Changes to a minibinder against a bacterial acyl-CoA dehydrogenase

Target, a bacterial acyl-CoA dehydrogenase (possibly a single domain of it): MSFTADIKPLFREEDRSAMDFAFDLWSYDDVKTNAALILERVADGTMPCDETWGDDKLQRLRTWIADGCPP

Starting binder: MKEKFIKIKSKLESALAEVKKNGEVNQKKEFSKIVKQLKKMLKEDKSLPAFDMGLLGSQLKYLADVKKGMSIERPIERLKVAIEILEKIIAQQ

Folding the sequences together gives this model.
Amino acid sequence: MSFTADIKPLFREEDRSAMDFAFDLWSYDDVKTNAALILERVADGTMPCDETWGDDKLQRLRTWIADGCPP
Amino acid sequence: MKEKFIKIKSKLESALAEVKKNGEVNQKKEFSKIVKQLKKMLKEDKSLPAFDMGLLGSQLKYLADVKKGMSIERPIERLKVAIEILEKIIAQQ
Repeated sequence: MSFTADIKPLFREEDRSAMDFAFDLWSYDDVKTNAALILERVADGTMPCDETWGDDKLQRLRTWIADGCPP
Repeated sequence: MKEKFIKIKSKLESALAEVKKNGEVNQKKEFSKIVKQLKKMLKEDKSLPAFDMGLLGSQLKYLADVKKGMSIERPIERLKVAIEILEKIIAQQ
């Protein structure tokens, strides 16, 4: 599992743009640094604003974090 | 910085009450101004919690883009979420 192939595609361009003044959802370093916070907010429906992540996306992100956030 | 966040929270609480009363979002320009203020605050003070600042900004960007005739339930929910994020930021100050 890799960030580029498996995690970055979970974030749409509109997701990236919404957060862009604070950090970049398409940046490995930014997502790794904030991984636990991101997971919390996609799991509780806060993020994204216009929809709720399904179990497939949540499991993918959880697995990536459990693997130590491989690049 | 805490006083600025408290003023922003007061504005969002007033906006929530107005949206509930009127059934529509009329504060889109104000939400856009607050996003610009958050960007400036984060540039000036890197110790601020960047993730929560970005998350707050994303809620306000959504609210600034709400179209006339859309269901109001999600905008009300997002205003409540924005206030909760802001309370978390204030508690950390």

All structures and shifts in binding described here were computed, not measured.

The first mutant was L38M, in binder helix 2, where the leucine rested against target F21. By the model's reckoning, it bound about as well as the starting design, which remained the running best. Methionine kept the F21 contact, probably because one flexible nonpolar chain could stand in for the other.

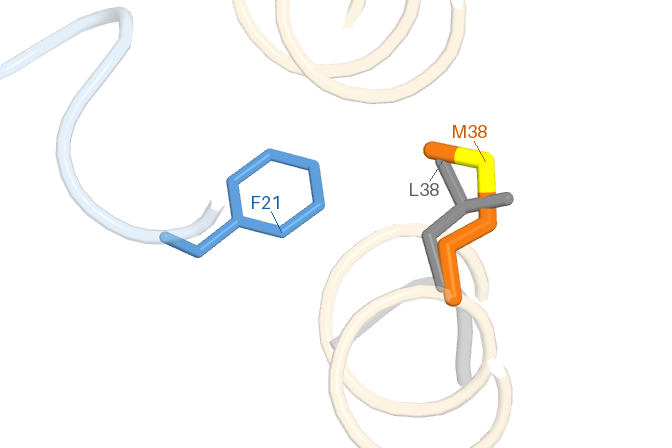
L38M beside target F21, with the old side chain gray, the new one orange and target residues blue. Throughout, dashed lines are the polar contacts of just the one model drawn; the text goes by what most predictions agree on, which may be fewer bonds.

V35I and M53F came together. V35, in helix 2, had no lasting target contact, and M53, in helix 3, grazed target F21. Predicted association was on par with the running best, and neither change was kept. I35 stayed clear of the target and F53 only brushed F21 and A22, so the added bulk apparently found little to grip.

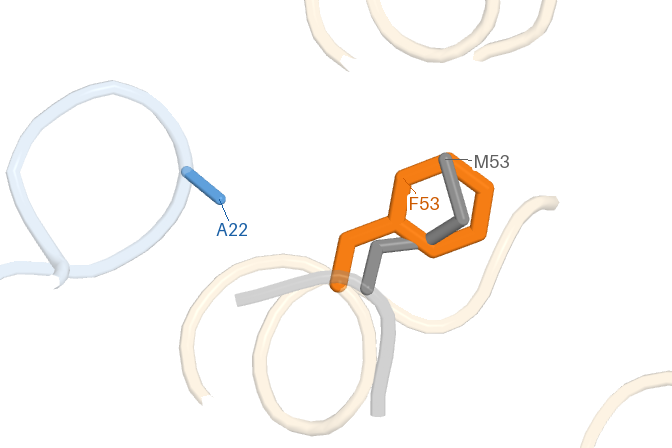
M53F with target A22.

The next mutant paired F5L in helix 1 with E77K in helix 4, replacing residues that made no stable contact with the target. Taken as a whole, it was predicted to bind more tightly and became the running best. Neither new residue engaged the target, though binder Y62 picked up target D50 and binder R78 lost its packing against T46. These contacts did not explain the gain, and neither change could be credited separately.

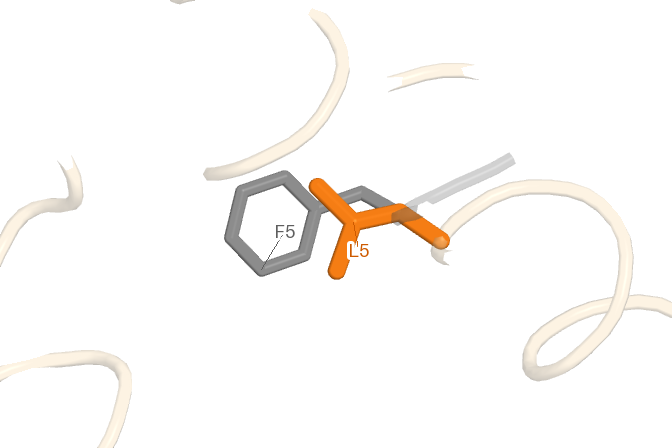
F5L, with no target residue near enough to draw.

Y62H replaced a helix 3 tyrosine that lay against C49 and D50 in a target loop. Our model suggested that it hindered recognition, and it was dropped. Histidine lost those contacts and only skimmed target A18, while binder Q59 lost its hydrogen bond to the T46 backbone. The smaller, more polar ring probably could not cover the loop as tyrosine had.

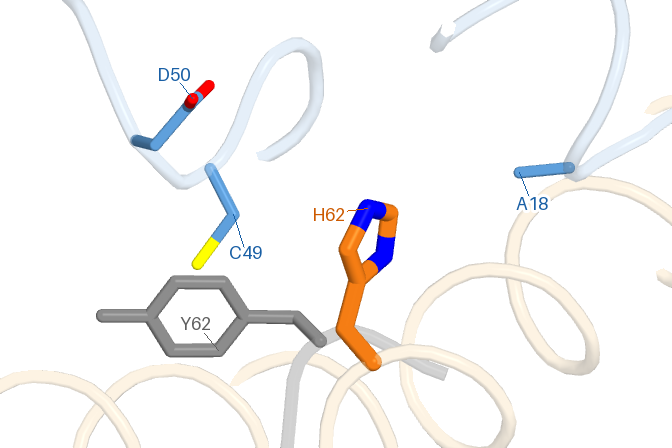
Y62H with target A18, C49 and D50.

L42M changed another helix 2 leucine in contact with target F21. When introduced into this binder, it had little effect on predicted binding and was not kept. Methionine met the same ring, suggesting that either nonpolar side chain would serve.

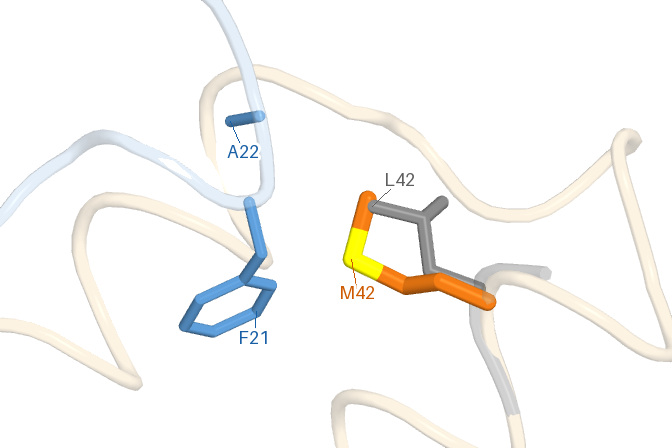
L42M with target F21 and A22.

L38F was combined with L55I. In the running best, L38 only grazed target F21, while L55, in helix 3, sat against R41, T46 and M47. The computed verdict was a setback, and both leucines stayed. F38 still made little contact, and I55 traded T46 for M19. Branching near the backbone may have fitted poorly at 55, but the phenylalanine could also have been responsible.

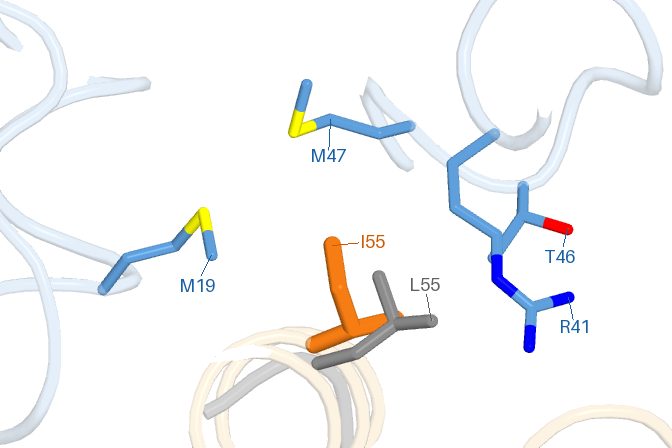
L55I with target M19, R41, T46 and M47.

S58V altered a small helix 3 residue that touched target A18. By the model's reckoning, this variant was a far weaker binder, and it was discarded. Valine reached M19 as well as A18, but binder K61 lost its packing on A18 and its hydrogen bond to the S17 backbone. A short, branched side chain, also a poor helix former, may have unsettled its neighbors while burying little new surface.

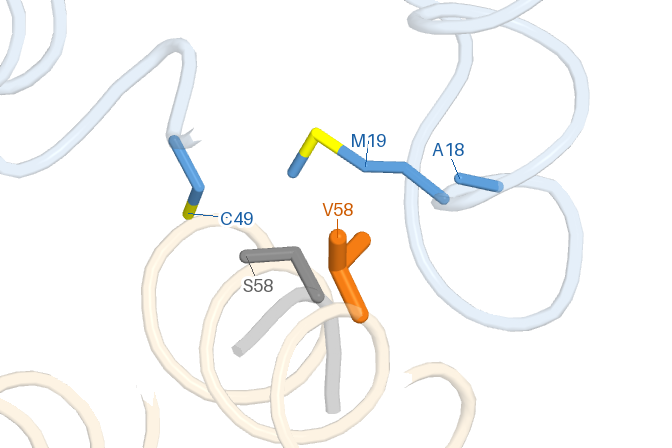
S58V with target A18, M19 and C49.

R78A removed a helix 4 arginine that hydrogen-bonded to the backbone of target G45, T46 and C49 and lay against C49. For the binder carrying it, predicted association was disfavored relative to the running best, so R78 stayed. Alanine made no lasting contact. Arginine's long reach and multiple hydrogen-bond donors likely suited the loop's exposed carbonyls, and a new contact between binder V81 and T46 did not compensate.

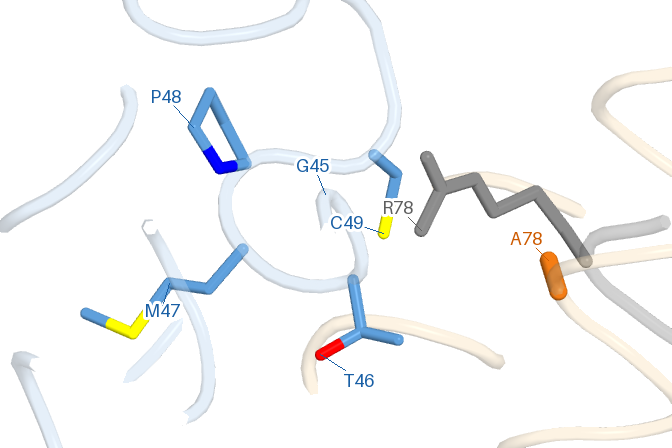
R78A with target G45, T46, M47, P48 and C49.

M53A and L55K were made together in helix 3, where M53 brushed target F21 and L55 nestled against R41, T46 and M47. Taken as a pair, they were predicted to bind far less tightly and were dropped. The mutant could not be placed reliably on the target, so its contacts were unknown. A positive charge in a largely nonpolar site beside R41 was a plausible cause, though M53A may have contributed.

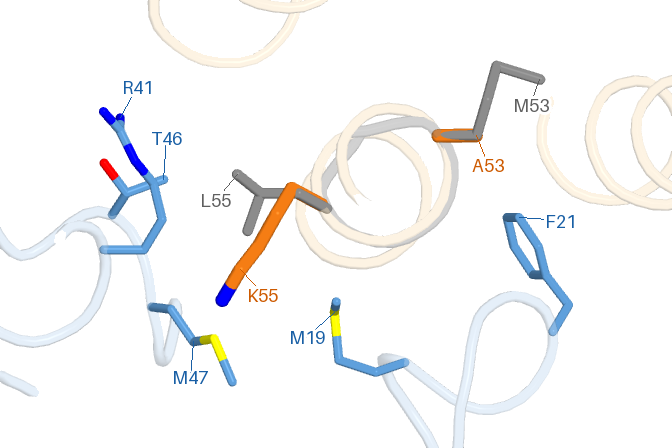
L55K and M53A laid onto the earlier design's pose, with target M19, F21, R41, T46 and M47.

V35N changed a helix 2 valine that, in the running best, lightly touched target F21. Our model suggested poorer recognition, and valine was retained. Asparagine touched F21 just as lightly, but binder K61 lost its hydrogen bonds to the S17 and A18 backbone and its salt bridge to D20. Since isoleucine had been tolerated here in a pair, a nonpolar residue may have helped hold the binder's helices in position.

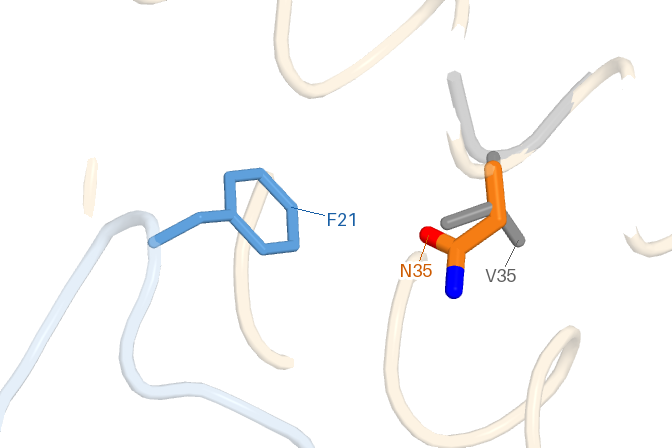
V35N with target F21.

The next mutant joined L38V with Q59K. L38 skimmed target F21, and Q59, in helix 3, hydrogen-bonded to the target's T46 backbone. When introduced together, the changes impaired predicted binding and were set aside. V38 settled against F21, and K59 kept the hydrogen bond and reached C49, but binder Y62 lost C49 and L55 lost T46. Lysine may have displaced its neighbors from the loop, although its effect was not isolated.

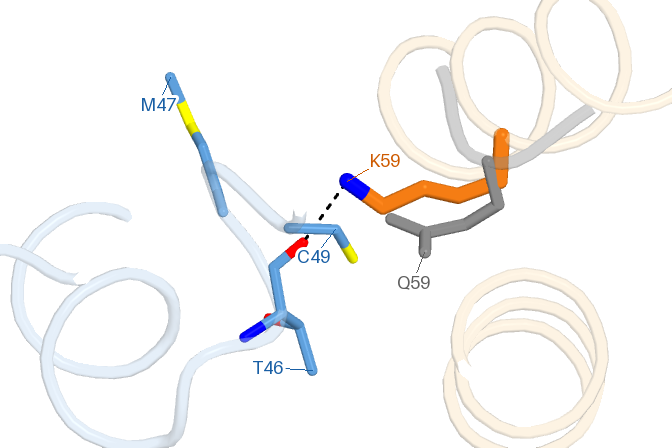
Q59K with target T46, M47 and C49.

S58W returned to the helix 3 serine that touched target A18. The computed verdict was a large improvement, and this mutant became the running best. Tryptophan spread across D15, A18 and M19 on a target helix and M47, P48 and C49 on the loop. Its broad, flat ring probably filled a hollow between them that neither serine nor valine could span. The gain came despite the loss of the salt bridge between binder K61 and target D20.

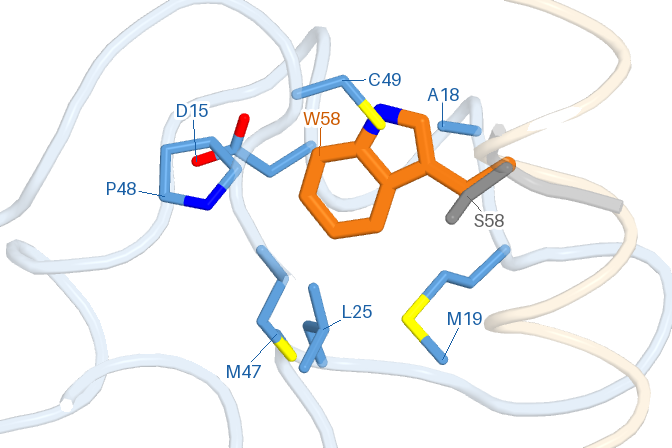
S58W with target D15, A18, M19, L25, M47, P48 and C49.

V81I enlarged a helix 4 valine that now rested on target T46. By the model's reckoning, the variant was about as good a binder as the running best, and it was not kept. Isoleucine only grazed T46, so the extra carbon seemed to offer nothing.

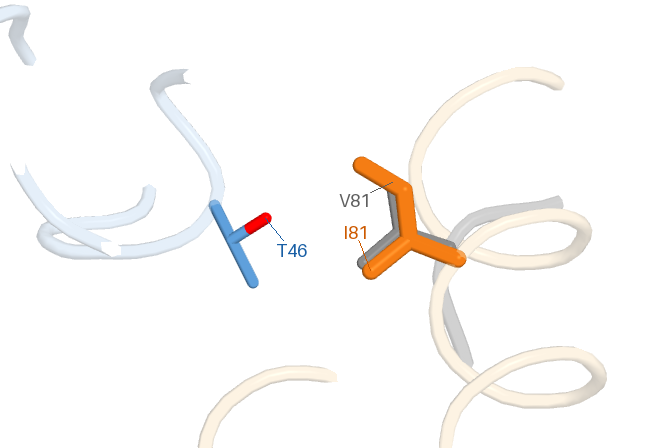
V81I with target T46.

Q59W was paired with K88N. Q59 hydrogen-bonded to the target's T46 backbone, and K88, in helix 4, sat near the similarly charged target R41. For this mutant, predicted association was strongly disfavored, and both changes were dropped. N88 removed the charge pairing, and W59 kept the hydrogen bond while leaning on T46 and C49. However, binder R74 lost its hydrogen bond to the C49 backbone, and K61 lost its bond to S17. A second large ring beside W58 may have crowded the interface, but K88N could not be ruled out.

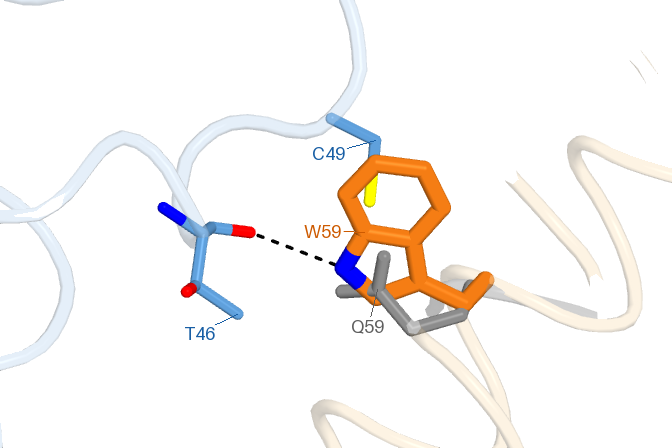
Q59W with target T46 and C49.

M53F was then combined with W58E. M53 brushed target F21 and A22, while W58 spanned the site from D15 to the M47–C49 stretch. Taken together, the changes were predicted to loosen binding greatly, and neither was kept. F53 only skimmed F21. E58 retained A18 and C49, gave up M19, M47 and P48, and brought a negative charge near D15. Lost packing and repulsion at 58 were the likelier cause, since M53F had earlier been part of a neutral pair.

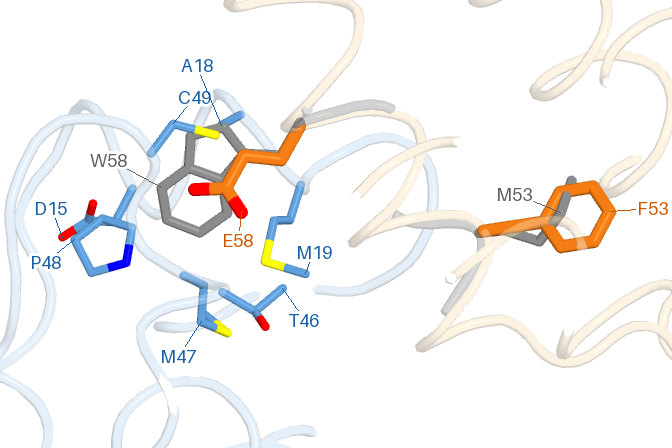
W58E and M53F with target D15, A18, M19, T46, M47, P48 and C49.

K39V and A50V were made together. K39, in helix 2, lay against target F21, and A50, in helix 3, grazed A22 and F23. Our model suggested essentially unchanged recognition, so the running best stood. Both valines repeated the old contacts, hinting that the carbon chain of K39 mattered more to F21 than its charge did.

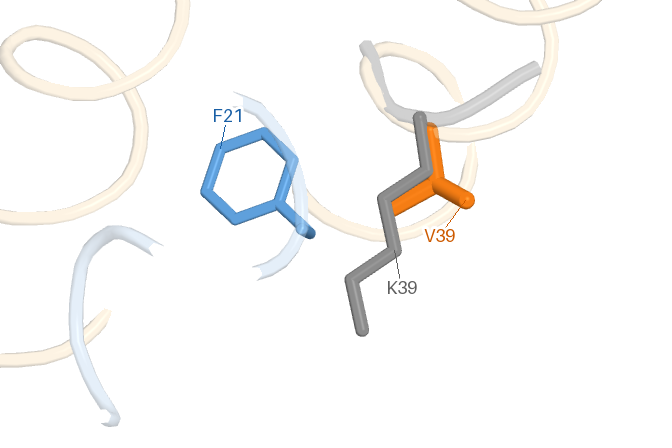
K39V with target F21.

The best design overall carried F5L, E77K and S58W, and was predicted to bind far better than the start, with a confidently modelled interface.

Final binder: MKEKLIKIKSKLESALAEVKKNGEVNQKKEFSKIVKQLKKMLKEDKSLPAFDMGLLGWQLKYLADVKKGMSIERPIKRLKVAIEILEKIIAQQ

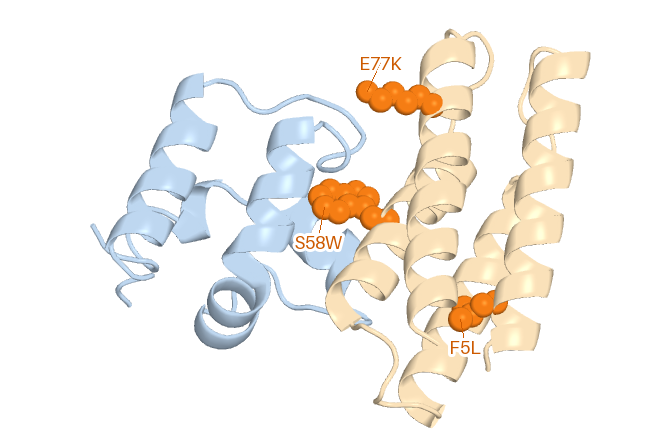
The final complex, with the target pale blue, the binder pale orange and the side chains that differ from the start as orange spheres.

The predictions favored an interface carried by binder helix 3, with a large aromatic residue at 58 between target A18 and M19 and the M47–C49 loop. They favored tyrosine over histidine at 62, against C49 and D50, and arginine at 78 to bond with the loop backbone. Leucine at 55 and glutamine at 59 appeared worth keeping, though both were changed only in pairs. Binder F51 lay against target M19, F23, L37, I38, R41 and M47, while K61 and R74 supplied backbone hydrogen bonds, but none of these binder positions was varied.

The edge around target F21 was more forgiving, accepting nonpolar swaps at binder 38, 39 and 42 without predicted gain. The predictions argued against valine at 58, asparagine at 35 and alanine at 78. Less certainly, they argued against a negative charge at 58 near target D15, isoleucine or lysine at 55, and lysine or tryptophan at 59.